Engineer: The target is a PemK family protein from Halobacteria: MTESEPAFDDLERGHIVLAPDPFKSDTDITRPWVVVNNEHHPFDAQQYVVMGLTTQTWYDARVPLNDDDYSHRQAPRDSSIVPHAVASLQPQLITDYVCRVRDEPLDLAVEMLLAYLR

The starting nanobody, numbered sequentially along its chain, is: EVQLLESGGGEVQPGGSLRLSCAASGFTDEDYWMSWYRQAPGKQREWVSHIWFDGSTDYAESVKGRFTISRDNAKNTLYLQMSSLRAEDTAVYYCARLIPESDYYEKVWGQGTLVTVKP

Predicted starting complex, target first:
């Protein structure tokens, strides 16, 4: 039995989806975003707090994802969470579901973001 | 540059079967998501099926149990086996692939192949 894909208005923490970058105009060009909010988001399921992912390894401000960090499927390329690439995402902008990650890398990414803000 | 070419469309009676193919050219050897969509006359394009990097599949509810997506990585070809065809399956069928570009993915579309299920 395989885990089914979530509906875009029913995402949970750790779901990775494809959606446009807010600064790009072409909706056929998307990037991966991971949901980092929990159920206490005041508009959960209508908006999500997300962080971008990168395949780039040249800078330290990222949380690398290992094979053991995925709970459903896996990213097809070696990926890292970029905590400062944080955004608010509406489900209508999501084009594809990719995979899911466990809480541990998400917790680290959130701590890194908090360090930038406090 | 990736180009996608669908084939296998045609006319078929209700209850019949067809197999659609989508051949990629200009493709790099990276293994990514592939999809089938369809667009009936006067309607918006709708998703039909996905096959993911890890081989897992999913289907629109309207086609579950009747359509099967598969791929042949050696031939760089995506298939859609359609059976128990109905009049509402009449549409132009498109394949699509996600092509990575840096930290982004671009969805690339084929030109489509027409499937007509005669009344």

Analyst: Every structure and binding effect we discuss is computed rather than measured.

Engineer: Any binding penalty from D103F?

Analyst: Yes, a predicted penalty. The binder's Asp103, in CDR3, hydrogen-bonds to target Thr54 and Thr55. Phenylalanine's side chain cannot make those bonds, and the mutant has no reliable modelled placement.

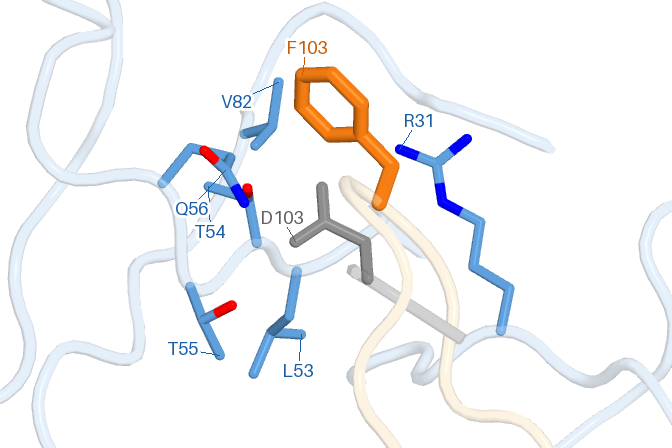
D103F near target Thr54 and Thr55, with the old side chain gray, the new one orange and target residues blue. Only one of the repeated predictions is pictured each time, with dashes for its possible hydrogen bonds; some don't hold up in repeat predictions, and the text doesn't count them.

Engineer: Is D103T something I'd regret ordering, binding-wise?

Analyst: Probably; predicted binding gets worse, and the placement is uncertain. Threonine can hydrogen-bond, so the target's threonines seem to want aspartate's shape or charge, beyond mere polarity.

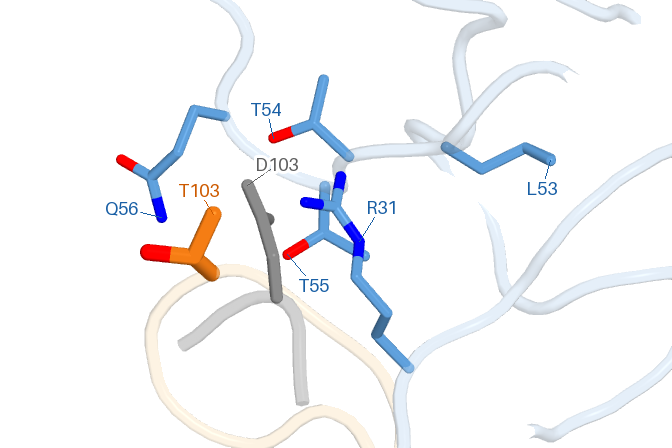
D103T beside target Thr54, Thr55 and Gln56.

Engineer: Should S56E go into the affinity-maturation round?

Analyst: No; it is predicted to undermine binding. Ser56 in CDR2 hydrogen-bonds to target Arg73. Glutamate offers a complementary charge but may be too long; no dependable structure emerges to check that.

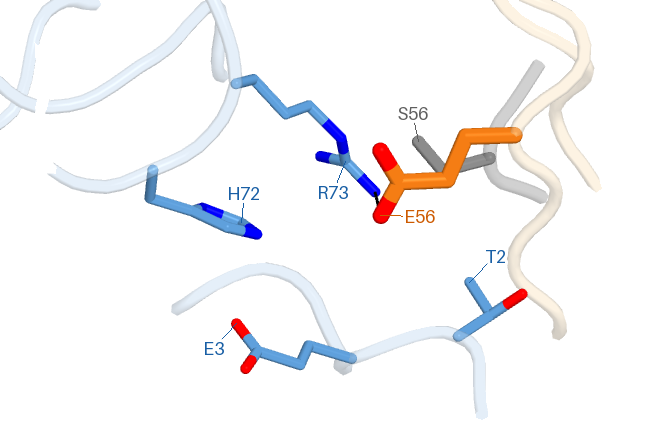
S56E near target His72 and Arg73.

Engineer: Is D58T+Y105V predicted to bind less well than the current lead?

Analyst: Yes, weaker binding is predicted. Asp58 in CDR2 sits near the like charge of target Glu5, while Tyr105 in CDR3 rests against target Leu18 and Pro32. The mutant's contacts are uncertain, and neither mutation can be blamed alone.

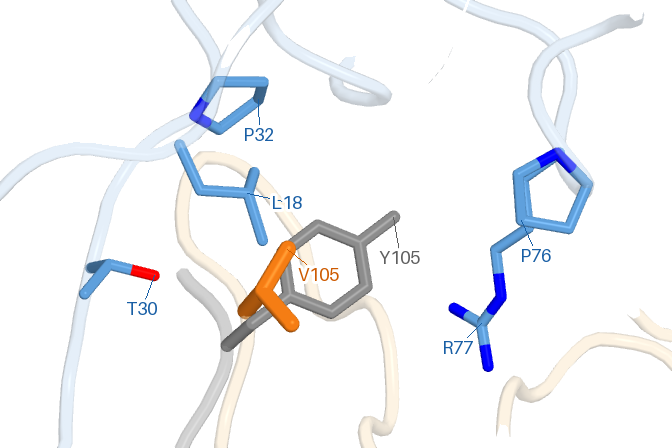
Y105V near target Leu18, Thr30 and Pro32.

Engineer: Any binding penalty from Y105H?

Analyst: Yes, a large predicted one, with no trustworthy pose. Tyr105 also pairs its backbone with that of target Thr30. The smaller, more polar histidine may cover the neighbouring hydrophobic patch too poorly to support that pairing.

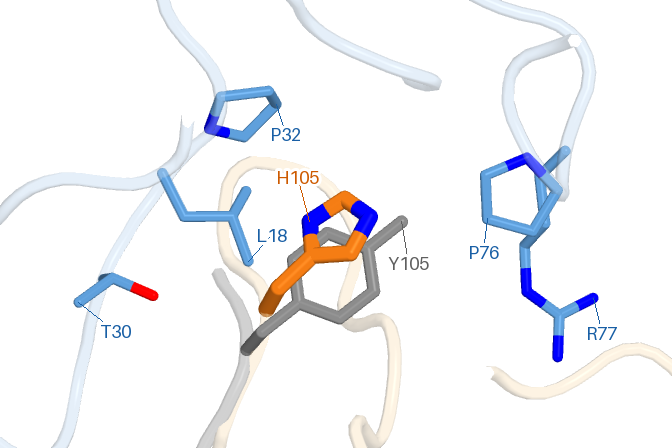
Y105H with target Leu18, Thr30 and Pro32.

Engineer: Would I regret ordering W52D?

Analyst: Not really; predicted binding is about unchanged, so the starting design stays. Trp52 in CDR2 lies against target Glu5 and Arg73. Aspartate keeps the Arg73 contact and hydrogen-bonds to the backbone of target Gln74. The binder shifts, with its Trp47 reaching target Ser4 and Glu5 and its Ser102 losing a bond to target Arg77, so gains and losses may cancel.

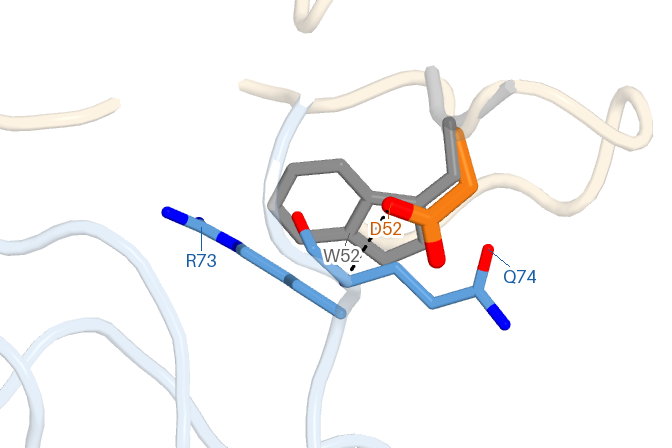
W52D near target Arg73 and Gln74, with the old binder laid onto the new pose.

Engineer: Should Y105I go into the maturation round?

Analyst: No; modelled binding suffers, and the pose is unresolved. Isoleucine is hydrophobic, so that property alone seems insufficient. Target Leu18 and Pro32 may prefer tyrosine's broad ring.

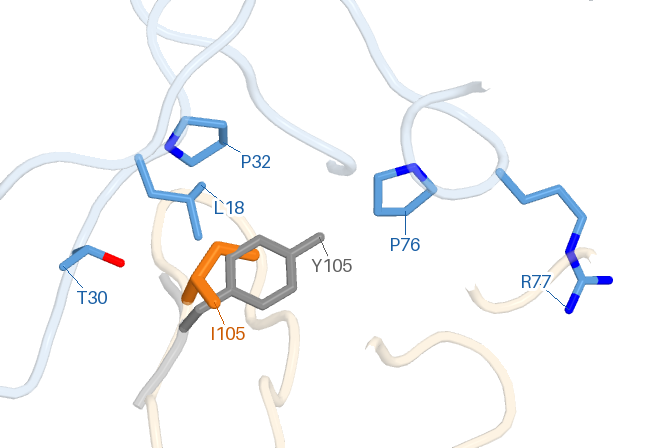
Y105I beside target Leu18 and Pro32.

Engineer: Is weaker binding expected from F53Y+S102G?

Analyst: No; better binding is expected, and this becomes the current lead. In CDR2, Tyr53 keeps phenylalanine's contact with target Pro76 and adds a hydrogen bond to the backbone of target Ala75. In CDR3, Gly102 preserves serine's backbone bond to target Arg77. Binder His50 also gains a hydrogen bond to target Glu5. The new hydroxyl or glycine's flexibility could help, but their effects aren't separated.

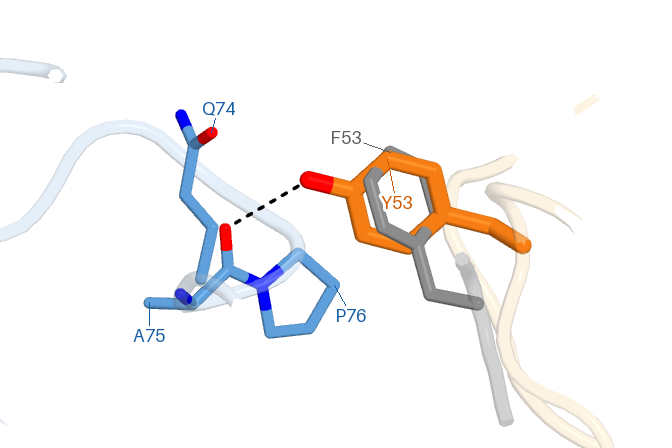
F53Y with target Gln74, Ala75 and Pro76.

Engineer: Any binding penalty from W33L+Y53S?

Analyst: Yes, a penalty is predicted. Trp33 in CDR1 spans target Leu18, Asp96 and Val98, whereas leucine only grazes Asp96. Ser53 gives up tyrosine's hold on target Ala75 and Pro76. Losing either ring could be responsible.

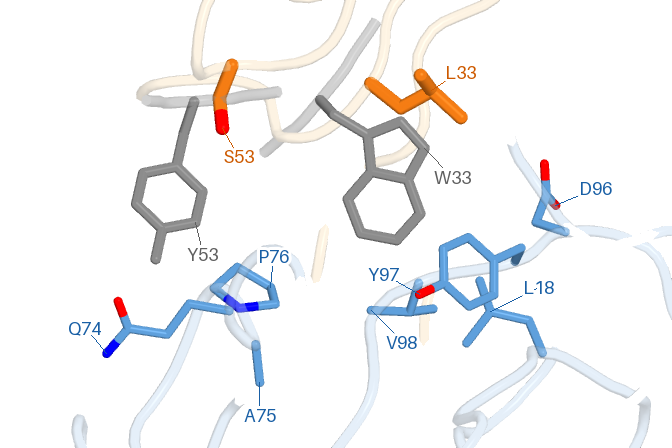
W33L+Y53S near target Pro76, Asp96 and Val98.

Engineer: Is W33Y something I'd regret ordering?

Analyst: Probably; computed binding gets worse. Tyrosine still meets target Asp96 but loses Leu18 and Val98, suggesting that tryptophan's larger ring system is needed to reach this hydrophobic surface.

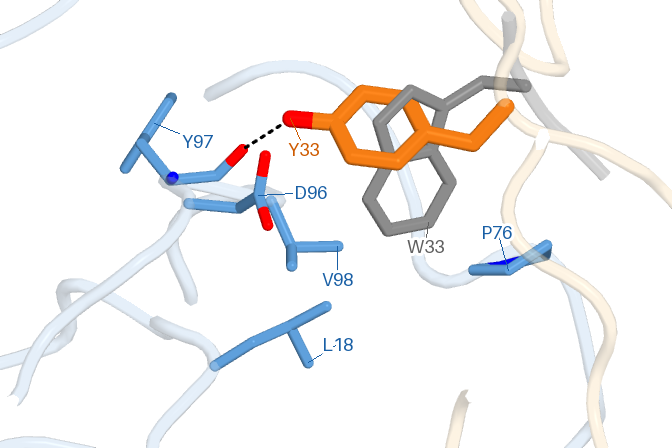
W33Y with target Leu18, Asp96 and Val98.

Engineer: Does W52L+Y53S belong in the maturation round?

Analyst: No; it is expected to weaken binding. Trp52 now touches target Arg73, Pro76 and Val98, and leucine retains only Arg73. Ser53 loses the bond to target Ala75 and merely brushes Pro76. Both mutants containing Y53S fare worse, which casts suspicion on it without isolating it.

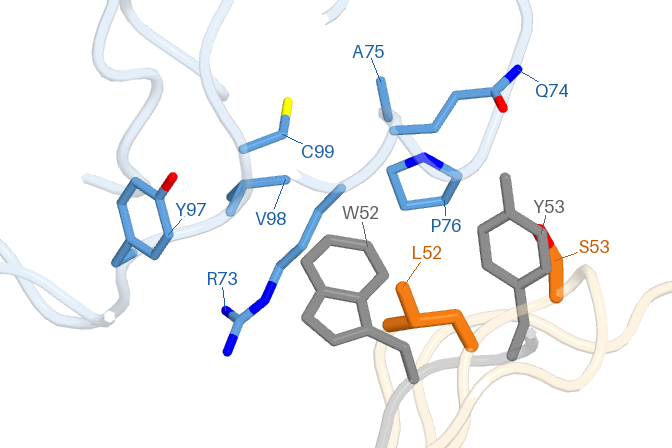
W52L+Y53S near target Arg73, Ala75, Pro76 and Val98.

Engineer: Would W52P be expected to bind less well than the current lead?

Analyst: No; far better binding is predicted, and it takes over as the current lead. Proline also retains only target Arg73, but the binder's Tyr53 now nestles against target Gln74 and hydrogen-bonds to the backbone of target Val98. Proline may shape CDR2 and leave room for that tyrosine to settle. The aspartate and leucine mutants lacked Tyr53, so they can't tell us whether rigidity or smaller size matters more.

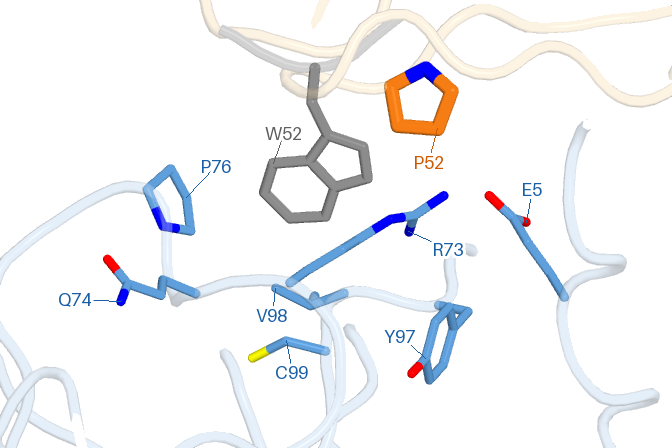
W52P with target Arg73, Gln74, Pro76 and Val98.

Engineer: Any binding penalty from H50K?

Analyst: None predicted, and no bonus either, so His50 stays in CDR2. Its hydrogen bond to target Glu5 becomes a salt bridge with lysine, apparently an even trade.

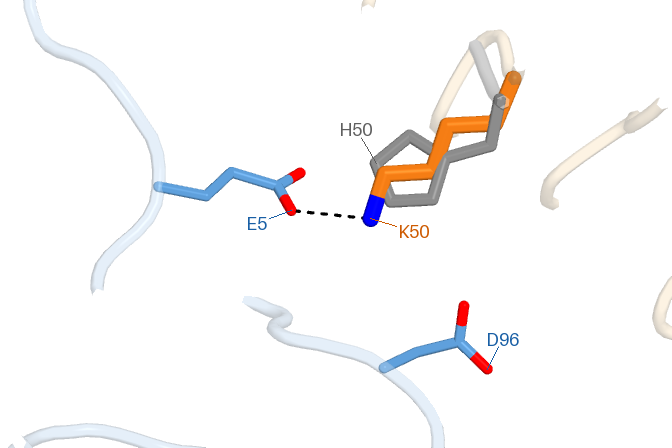
H50K near target Glu5 and Asp96.

Engineer: Would I regret ordering K107R?

Analyst: No, it improves predicted binding and joins the current lead. Both residues, in CDR3, lie against target Asp28 and pair with its backbone. Arginine adds a salt bridge to target Asp96, which lysine made in the starting design but had since lost. Its broad guanidinium group may reach that carboxylate more easily.

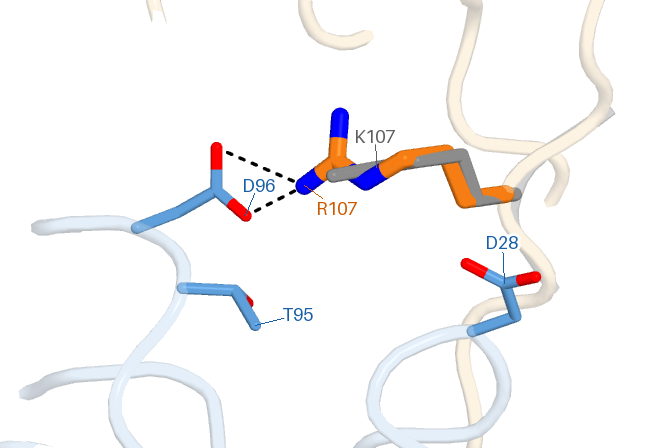
K107R with target Asp28 and Asp96.

Engineer: Should R107H go into the maturation round?

Analyst: No; it is predicted to undermine binding severely, leaving no credible pose. Histidine is shorter and mostly uncharged, so it probably cannot replace arginine between target Asp28 and Asp96.

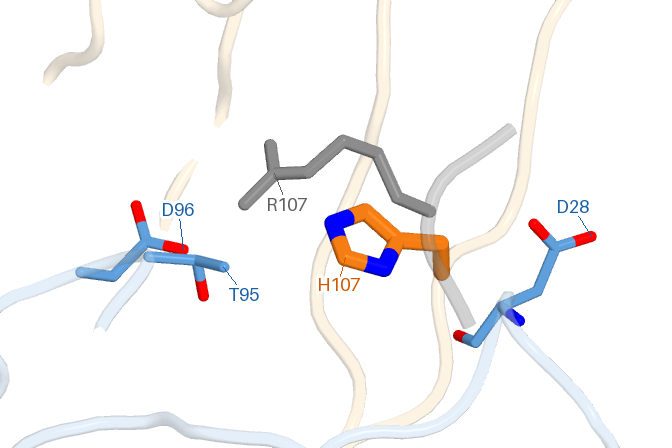
R107H near target Asp28, Thr95 and Asp96.

Engineer: Is weaker binding predicted for W33H?

Analyst: Yes, weaker binding is expected. Trp33 here covers target Pro76, Asp96 and Val98, while histidine offers just a hydrogen bond to Asp96. Binder Tyr53 also loses its bond to target Val98. As with leucine and tyrosine, reduced coverage is a plausible cause.

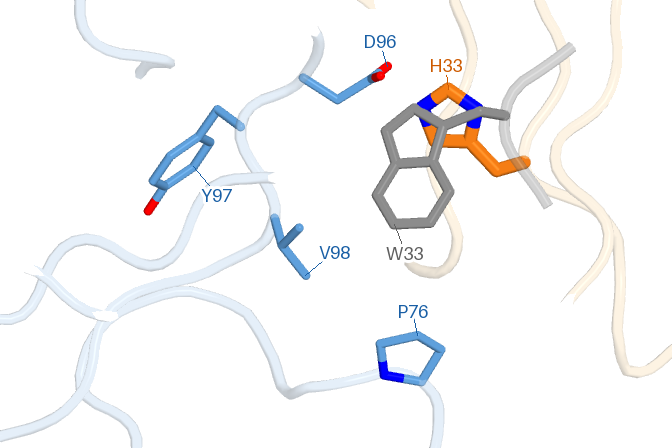
W33H beside target Pro76, Asp96 and Val98.

Engineer: Any binding penalty from E106Y?

Analyst: Neither penalty nor bonus is predicted, so Glu106 stays in CDR3. Glutamate and tyrosine both lean on target Ile29, a contact that seems to require neither charge nor a ring.

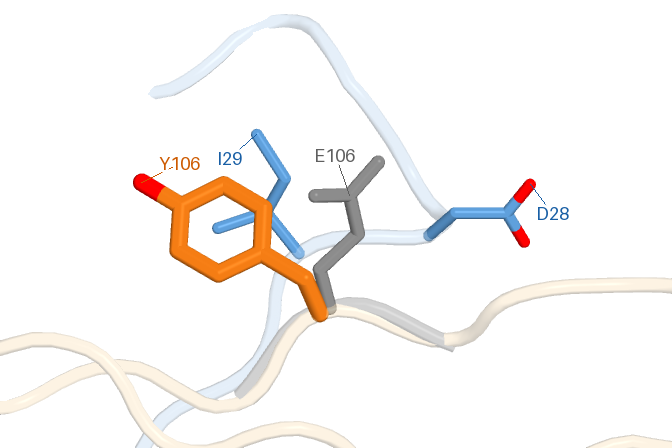
E106Y near target Asp28 and Ile29.

Engineer: Which design comes out best overall?

Analyst: The one carrying W52P+F53Y+S102G+K107R, predicted to bind far better than the start, with a confidently modelled interface: EVQLLESGGGEVQPGGSLRLSCAASGFTDEDYWMSWYRQAPGKQREWVSHIPYDGSTDYAESVKGRFTISRDNAKNTLYLQMSSLRAEDTAVYYCARLIPEGDYYERVWGQGTLVTVKP

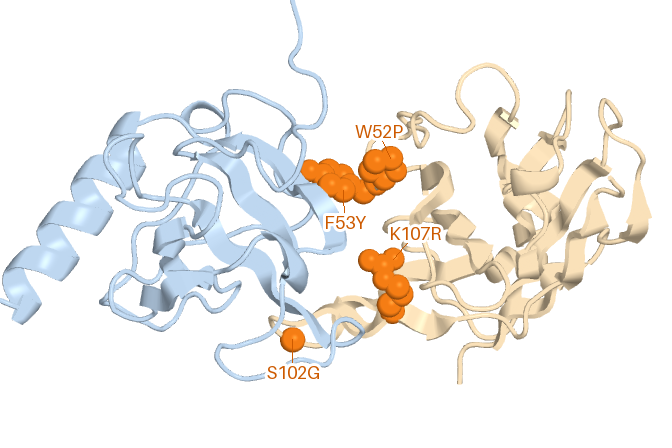
The final complex, with the target pale blue, the binder pale orange and side chains that differ from the start as orange spheres.

Engineer: What does this target want from a binder?

Analyst: The predictions favor a CDR3 that pairs its backbone with target Asp28 and Thr30. Along that loop, they favor Asp103 for target Thr54 and Thr55, Tyr105's ring over target Leu18, and the long, positive Arg107 reaching target Asp96. Binder Tyr104 also hydrogen-bonds to target Asp21, though no mutant tests it.

In CDR1 and CDR2, they favor large aromatics against target Pro76 and Val98: Trp33 for coverage and Tyr53 for both packing and bonds to the target backbone, with Pro52 alongside. The small, polar Ser56 suits target Arg73.

Binder positions 50 and 106 tolerate the alternatives tried, without gain. The predictions argue against shrinking Trp33, replacing Asp103 or Tyr105, and placing glutamate at 56 or histidine at 107. Serine at 53 is also suspect, though it appears only alongside other mutations.